The patch of target surface that this binder covers is a mixed one: acidic side chains crowd together, exposed tryptophans sit beside them, and a few basic residues are scattered between. The target is MutT, the 8-oxo-dGTP pyrophosphatase from Acinetobacter puyangensis, a Nudix enzyme that clears oxidized guanine nucleotides. The binder is a nanobody. Structures and outcomes here are all computed, not measured: every effect described rests on how a structure prediction model scores the interface. Whether any of these designs really binds is unknown.

The target's sequence: MIRHKVCPIVLKKNQARLDILLFQHPNAGIQLVKGTPDPDEDLIQAAARELWEESGLKVNPDSLHYLGEKIFSIVNQQWHFYYCESNENRMQWSWQTIDDHGHTFDFFWSDLHNIHQKMKDWKMHPVFSDVLLYIQKHFKQGHK

The starting nanobody: EVQLVESGGGLVQAGGSLRLSCVASGIDIGNSRMAWYRQPPGNERDWVATILRDDGMYADSVKGRFTVSRDNAKNTLYLQMNSLEPEDTATYYCWDKEANIWGQGTLVTVSS

Backbone model:
Amino acid sequence: MIRHKVCPIVLKKNQARLDILLFQHPNAGIQLVKGTPDPDEDLIQAAARELWEESGLKVNPDSLHYLGEKIFSIVNQQWHFYYCESNENRMQWSWQTIDDHGHTFDFFWSDLHNIHQKMKDWKMHPVFSDVLLYIQKHFKQGHK
Amino acid sequence: EVQLVESGGGLVQAGGSLRLSCVASGIDIGNSRMAWYRQPPGNERDWVATILRDDGMYADSVKGRFTVSRDNAKNTLYLQMNSLEPEDTATYYCWDKEANIWGQGTLVTVSS
Repeated sequence: MIRHKVCPIVLKKNQARLDILLFQHPNAGIQLVKGTPDPDEDLIQAAARELWEESGLKVNPDSLHYLGEKIFSIVNQQWHFYYCESNENRMQWSWQTIDDHGHTFDFFWSDLHNIHQKMKDWKMHPVFSDVLLYIQKHFKQGHK
Repeated sequence: EVQLVESGGGLVQAGGSLRLSCVASGIDIGNSRMAWYRQPPGNERDWVATILRDDGMYADSVKGRFTVSRDNAKNTLYLQMNSLEPEDTATYYCWDKEANIWGQGTLVTVSS
């Protein structure tokens, strides 16, 4: 049985640069926010809730736009991607999660255009590197 | 052993208010993530509101009219429903993420 995940992508435009929000997991490396929808929860609402729960950013579900979906067969998961543009002024922040381990996630912005080069220096599970390249491809081709 | 029990439903006129309660037993709701759902007659169960710590997130259909809160001393989750509309008619359920349990529901009927 395939498991469904939502991935709320947060973007920030700074003149010609497009930044993407990432975080440092204390043990697992650099990741994007993602999570499992609650029972009977609409996917777009799940994306907003996961962003709020994992990062402290509270966005209106109406500000989220569907980007697409991707199946990751090696982990038997189907990820549903949504994105929003943010006016968040913090360049970095820490957020403590409530979940099983109570981890502190350290959020930061990275240049999406240069993401392939940045990833060379990161500890990052291959699923997340595939996700970042999928996202980068979408916005490079979506100039229009 | 572990239980959520909703109460406070009933018949109310459109424009009226109700406060729903969800009393937990067998678990401490502390800072647990909890939610309210509703099931309109003959329809699927819809998300209404979620509480995380002391902050709430709401479905667009209820935003500005409903407020979720909790009283840890009473181990109780609340849903304050104002400016009720006939479309709010449903059985309301509370859900706890940690225990992954549901209450049995309380019926709210909003008459026009």

Both chains are numbered sequentially from their first residue, so antibody numbering schemes don't apply. On the target, the acids include D38, D40, E50 and E53, the tryptophans are W52 and W95, and the bases are R49 and K58. How does the starting binder meet them? In its CDR1, R33 forms salt bridges with the target's D38 and E53. In its CDR2, L52, R53, D55 and M57 gather around the target's W52 and I98, and D55 also pairs with K58. In its CDR3, W95 packs against the target's D38 and P39, while E98 sits near D100, acid facing acid. With that map in mind, try to guess each answer before reading on.

Would the D55E/K97R/A99N variant bind the target weaker than the incumbent, or stronger? Much weaker, the prediction says, so the incumbent stays. The first change is in CDR2, the other two in CDR3. Before the step, the binder's D55 packs on the target's W52 and pairs with K58, K97 only grazes D38, and A99 has no lasting contact. Afterwards the model can't place the variant reliably, so there are no new contacts to read. Two of the changes keep their charge, and the old contacts don't explain so large a drop.

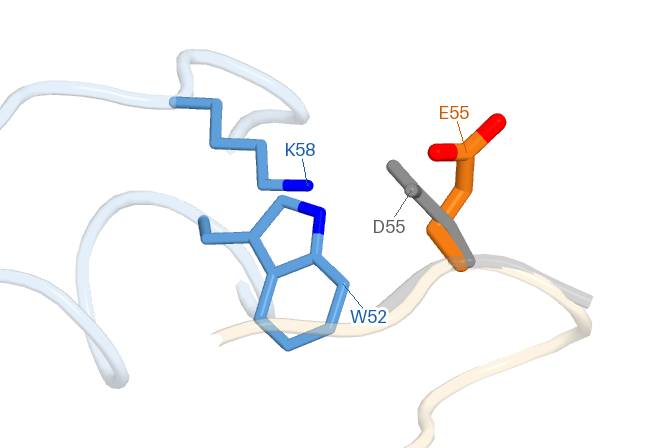
D55E, with the old side chain in gray, the new one in orange and the target's W52 and K58 in blue, the variant laid onto the earlier design's pose. Each close-up shows one of several predicted models, with close polar atoms joined by dashes; some don't hold up in repeat predictions, and the text doesn't count them.

Before I put R33Y/T50N/G56S on the order sheet, tell me: does it hurt binding to the target? Yes, binding is predicted to suffer badly, and the incumbent stays. R33, in CDR1, holds salt bridges to the target's D38 and E53; T50, in CDR2, packs on R49; and G56, also in CDR2, gives a backbone hydrogen bond to K58. No trustworthy placement emerges for the variant. One likely reason is that tyrosine carries no positive charge to answer those two acids, though the three changes can't be told apart.

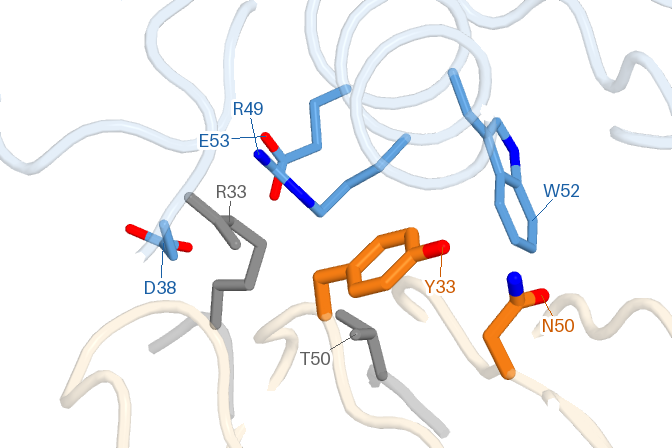
R33Y and T50N, with the target's D38, R49, W52 and E53.

Claim: the S32T/R53Y/M57F variant and the incumbent bind the target about equally. True or false? False; the variant is predicted to bind better, and all three changes are carried forward. T32, in CDR1, has no steady contact, just like the serine before it. In CDR2, R53 gives up a hydrogen bond to the backbone of the target's Q96, and Y53 packs on W52 as well as I98. F57 touches the same A48, R49 and W52 that M57 did. Aromatic side chains plausibly suit the surface around W52, but no single change can claim the gain.

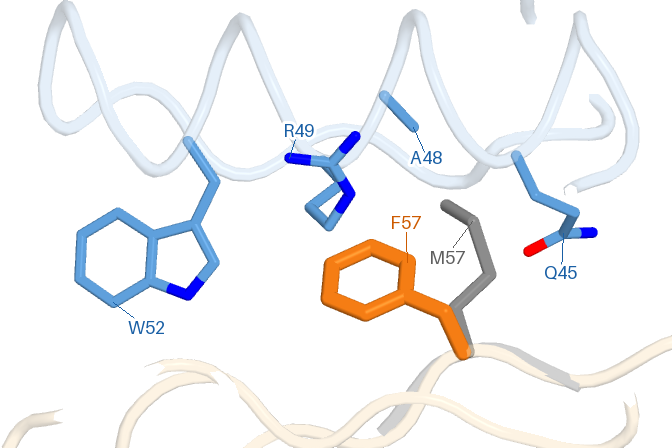
M57F, with the target's Q45, A48, R49 and W52, the old binder laid onto the new pose.

Would one anticipate the L52M/Y53L/F57M variant to bind the target less well than the incumbent? Yes, it is predicted to bind far less well, and the incumbent stays. All three changes fall in CDR2, where L52 packs on the target's W52 and E53, Y53 on W52 and I98, and F57 on A48, R49 and W52. The model finds no dependable pose for the replacements. The step removes both aromatic rings from a surface that includes a tryptophan, which may be the trouble, though L52M is tangled up in it.

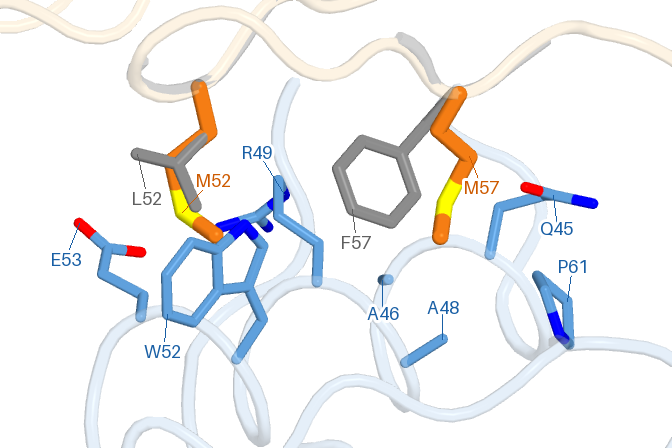
F57M and L52M, with the target's Q45, A46, A48, R49, W52, E53 and P61, the variant laid onto the earlier design's pose.

Would the E98K variant bind the target weaker than the incumbent, or stronger? Stronger, by prediction, and K98 is carried forward. This CDR3 change stands alone, so the gain belongs to it. In the incumbent, E98 has no steady contact; in the variant, K98 forms a salt bridge with the target's D100. Swapping a negative charge for a positive one near an acid is a natural explanation. Elsewhere, the backbone of the binder's Y58 picks up a hydrogen bond to Q45.

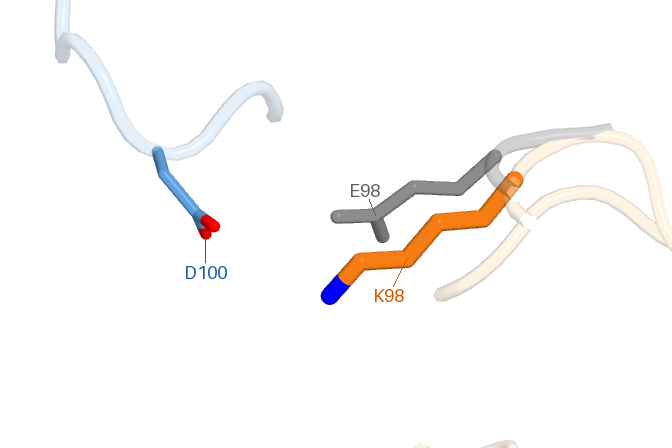
E98K, with the target's D100.

Before I put R33G/D55E/K98P on the order sheet, tell me: does it hurt binding to the target? Yes, a large loss is predicted, and the incumbent stays. This time there is a pose to inspect. G33, in CDR1, has no steady contact where R33 had salt bridges with D38 and E53. In CDR2, E55 still packs on the target's W52 and pairs with K58. In CDR3, P98 gives up the salt bridge with D100. The lost positive charges look like the likeliest cause, but the step doesn't separate R33G from K98P.

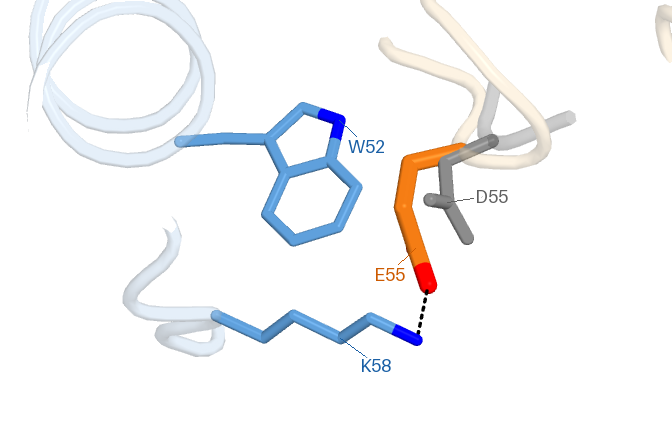
D55E, with the target's W52 and K58.

Claim: the T50E/L52Y/Y58G variant and the incumbent bind the target about equally. True or false? False; the variant is predicted to bind far worse, and the incumbent stays. All three positions are in CDR2. T50 lies close to the target's D38, E41 and R49 with only slight contact, L52 packs on W52 and E53, and Y58 offers its backbone to Q45. The variant's pose can't be trusted. Putting a glutamate near D38 and E41 invites repulsion, a plausible but unproven share of the loss.

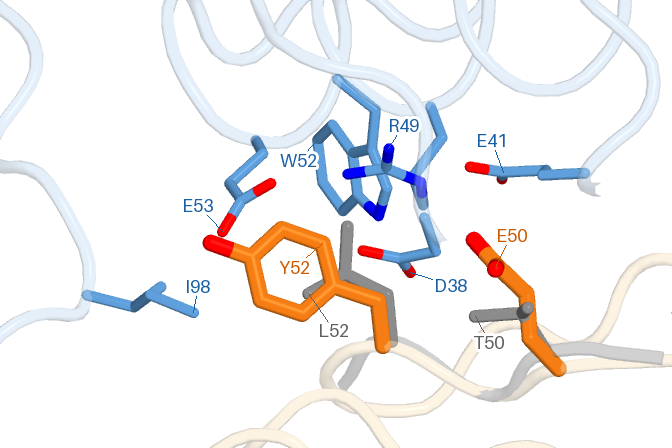
L52Y and T50E, with the target's D38, E41, R49, W52, E53 and I98, the variant laid onto the earlier design's pose.

Would one anticipate the R33F/L52I/D55S variant to bind the target less well than the incumbent? Yes, a much poorer binder is predicted, and the incumbent stays. R33, in CDR1, pairs with the target's D38 and E53. In CDR2, L52 packs on W52 and E53, while D55 pairs with K58 and hydrogen-bonds to W52. Again the model settles on no clear arrangement. Phenylalanine and serine are both uncharged, so neither can replace the salt bridge lost at its position; that probably matters, whatever L52I adds.

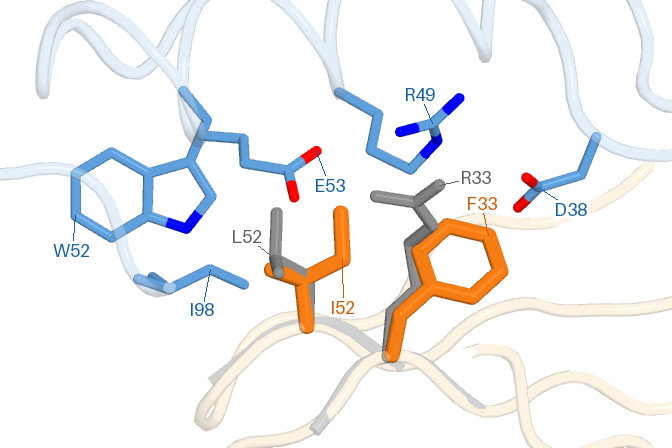
R33F and L52I, with the target's D38, R49, W52, E53 and I98, the variant laid onto the earlier design's pose.

Would the N31D/L52A variant bind the target weaker than the incumbent, or stronger? Stronger, according to the prediction, and both changes are carried forward. D31, in CDR1, brushes the target's I98 just as N31 did. In CDR2, L52 had packed on W52 and E53; A52 packs on R49 and E53, and its backbone hydrogen-bonds to W52. The binder's Y53 also gains a hydrogen bond to the backbone of E53, while D55 loses its hydrogen bond to W52. Perhaps the smaller side chain lets the loop sit better, but the two changes arrive together.

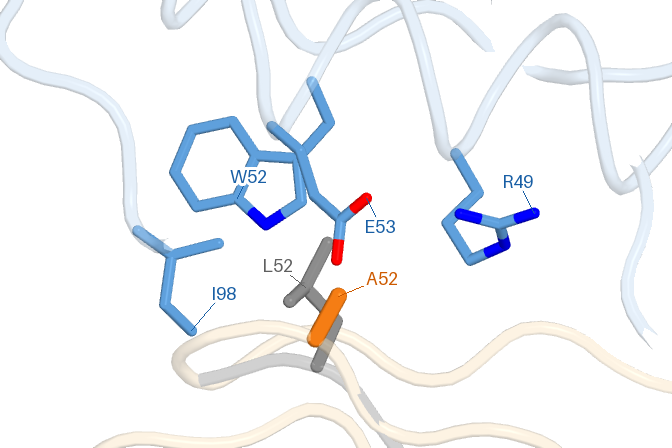
L52A, with the target's R49, W52, E53 and I98.

Before I put R33N/T50W/W95N on the order sheet, tell me: does it hurt binding to the target? Yes, and the predicted loss is large, so the incumbent stays. R33, in CDR1, bridges to the target's D38 and E53; T50, in CDR2, packs on R49; W95, in CDR3, packs on D38 and P39. The variant has no pose worth reading. Asparagine is neutral and has no aromatic ring, so it can stand in for neither the arginine nor the tryptophan. Which loss weighs most is unclear, and T50W may add its own.

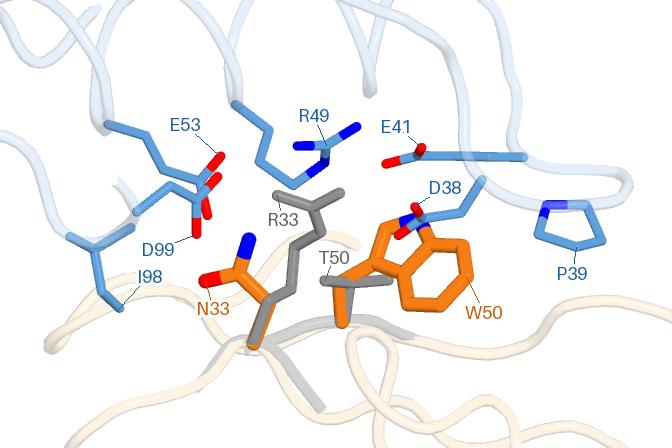
R33N and T50W, with the target's D38, P39, E41, R49, E53, I98 and D99, the variant laid onto the earlier design's pose.

Claim: the A99N variant and the incumbent bind the target about equally. True or false? True, about equally, as far as the model can predict, and the incumbent stays. In CDR3, neither A99 nor N99 makes a steady contact with the target, so a small polar side chain there has little to gain or lose. This also makes A99N a less likely culprit in the first step, although the background has changed since.

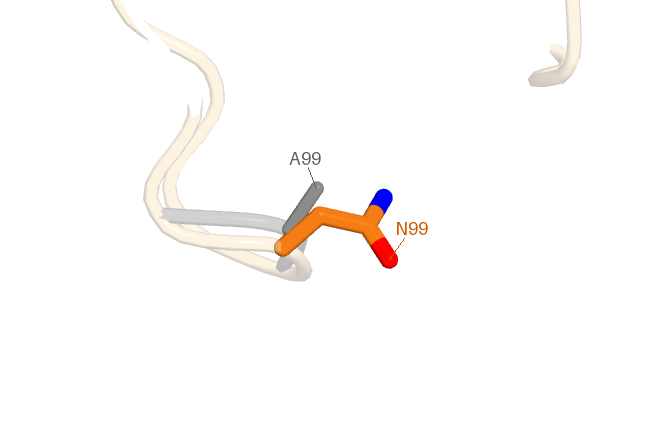
A99N, with no target residue close enough to be drawn.

Would one anticipate the T32M/F57Y/W95Y variant to bind the target less well than the incumbent? Yes, the prediction is a steep loss, and the incumbent stays. T32, in CDR1, just grazes the target's I98. F57, in CDR2, packs on A48, R49 and W52, and W95, in CDR3, packs on D38 and P39. The model offers no reliable pose. Both tyrosines are still aromatic, so losing aromaticity can't be the reason; the contacts leave the result unexplained.

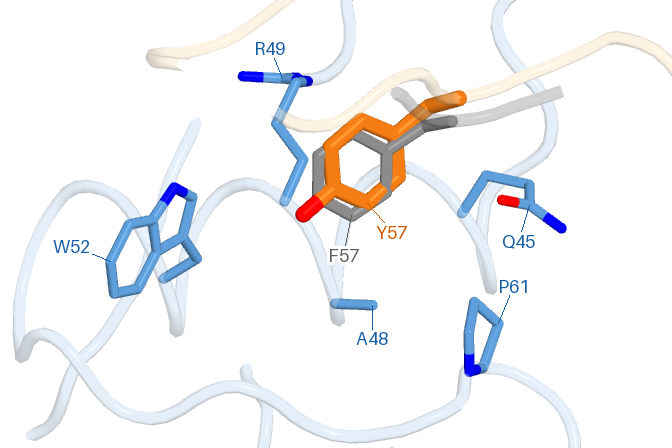
F57Y, with the target's Q45, A48, R49, W52 and P61.

Would the R33T/Y53F/F57I variant bind the target weaker than the incumbent, or stronger? Much weaker, by prediction, and the incumbent stays. In CDR1, T33 has no charge to offer D38 and E53. In CDR2, Y53 packs on the target's W52, E53, W95 and I98 and hydrogen-bonds to the backbone of E53 and I98; F57 packs on A48, R49 and W52. No firm placement survives the step. Phenylalanine at 53 lacks the hydroxyl that tyrosine can use for hydrogen bonds, but the missing charge at 33 is at least as plausible a cause.

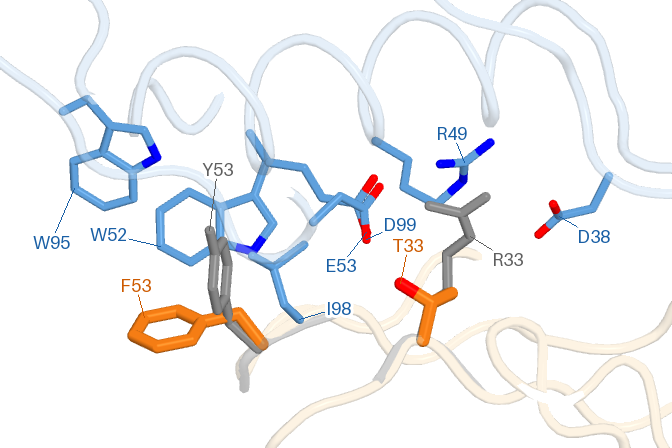
Y53F and R33T, with the target's D38, R49, W52, E53, W95, I98 and D99, the variant laid onto the earlier design's pose.

Before I put R33H/A52M on the order sheet, tell me: does it hurt binding to the target? Yes, a large loss is predicted, and the incumbent stays. Here the pose can be read. H33, in CDR1, keeps a hydrogen bond to the target's D38 and packs on R49, but both salt bridges, to D38 and E53, are gone. M52, in CDR2, packs on W52 and E53 and keeps its backbone hydrogen bond to W52. Histidine is often uncharged, so poorer pairing with the acids is a reasonable inference, with A52M as a second suspect.

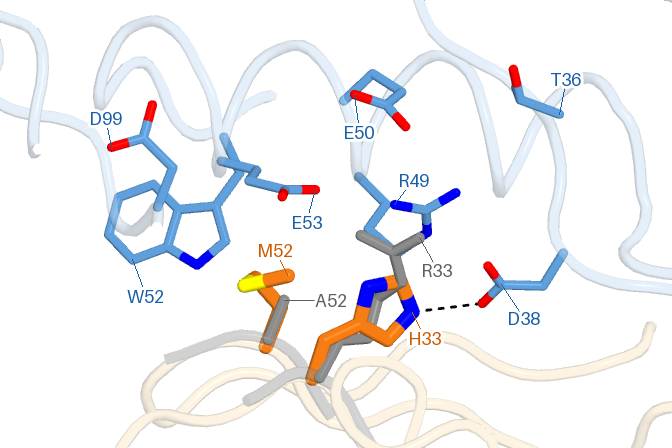
R33H and A52M, with the target's T36, D38, R49, E50, W52, E53 and D99.

Claim: the D55E/K97R/K98P variant and the incumbent bind the target about equally. True or false? False; the variant is predicted to bind better, and all three changes are carried forward. In CDR2, E55 packs on the target's W52 and K58 and pairs with K58, as D55 did. In CDR3, R97 keeps the salt bridge with D38, and P98 has no steady contact, but by now K98 had none either. Charge is preserved where it is being used, yet the contacts hardly explain the gain. Notice that D55E and K97R also appear in the losing first step, so background seems to matter.

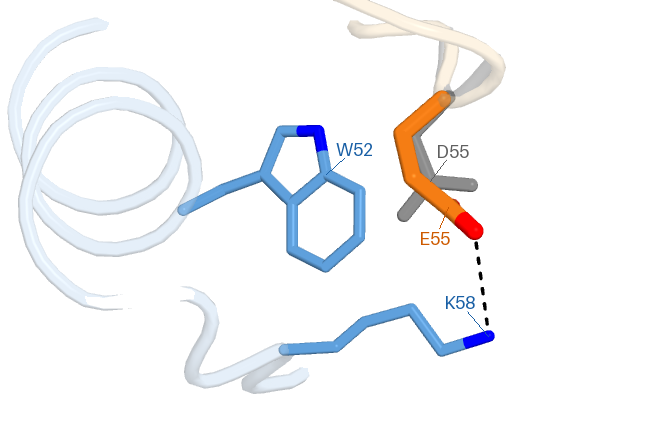
D55E, with the target's W52 and K58.

Would one anticipate the D31N/E55Y variant to bind the target less well than the incumbent? No, comparable binding is predicted, and the incumbent stays. N31, in CDR1, brushes the target's I98 as D31 does. In CDR2, Y55 loses the salt bridge with K58 but still packs on both W52 and K58. An aromatic ring may make up for the missing charge there, although a paired step can also hide two small, opposite effects.

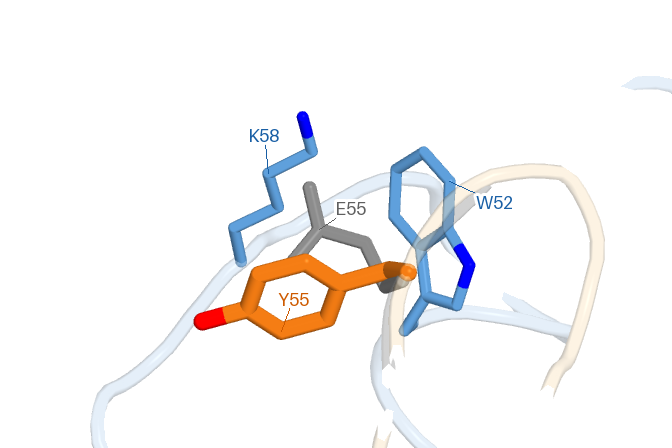
E55Y, with the target's W52 and K58.

Would the D31N/Y53G/F57M variant bind the target weaker than the incumbent, or stronger? Much weaker, the model predicts, and the incumbent stays. D31, in CDR1, only brushes I98. In CDR2, Y53 packs on the target's W52, W95 and I98 and hydrogen-bonds to the backbone of Q96, while F57 packs on A48, R49 and W52. The variant has no believable pose. Glycine has no side chain with which to replace any of Y53's contacts, a likely part of the loss, shared to an unknown degree with F57M.

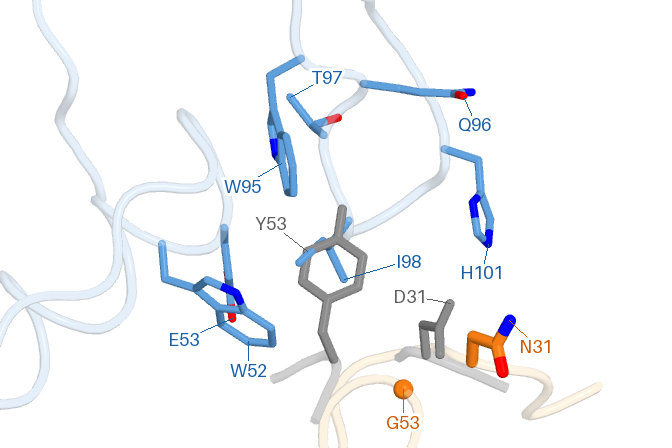
Y53G and D31N, with the target's W52, E53, W95, Q96, T97, I98 and H101.

So which design is the overall best? It is the one made by the D55E/K97R/K98P step, which also carries S32T, R53Y, M57F, N31D and L52A, and it is predicted to bind far better than the start.

The best design's sequence: EVQLVESGGGLVQAGGSLRLSCVASGIDIGDTRMAWYRQPPGNERDWVATIAYDEGFYADSVKGRFTVSRDNAKNTLYLQMNSLEPEDTATYYCWDRPANIWGQGTLVTVSS

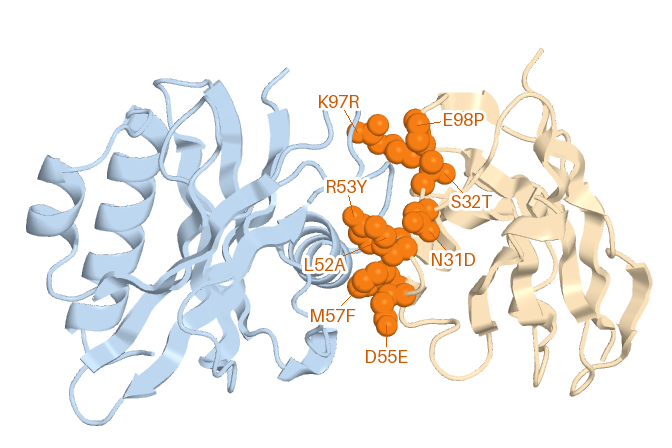
The whole final complex, with the target in pale blue, the binder in pale orange, and the side chains that differ from the start as orange spheres.

What does this target want from a binder, then? The predictions favor a positive charge at its center. The binder's R33 faces the target's D38, E50 and E53, and every step that replaces it, whether with glycine, histidine, threonine, asparagine or an aromatic residue, is predicted to lose badly. Each of those steps carries other changes too, so the case is strong but not isolated. A basic residue at 97 also pairs with D38.

Around the target's W52, the predictions favor Y53 and F57. Leucine, phenylalanine and glycine at 53, and methionine, tyrosine and isoleucine at 57, all appear only in losing combinations once the aromatic pair is in place. Close by, position 52 seems to prefer a small alanine to bulkier side chains. Position 55 is more forgiving: an acid can pair with K58, and tyrosine appears to serve about as well. Keeping W95 against D38 and P39 looks wise, since both steps that replace it are predicted to lose, again in company.

What is best avoided? An acid at 98, near D100, is less favored than lysine, and proline is acceptable in the final background. An acid at 50, close to D38 and E41, is a doubtful choice, and keeping threonine there is the safer bet. Positions 31 and 99 seem to matter little.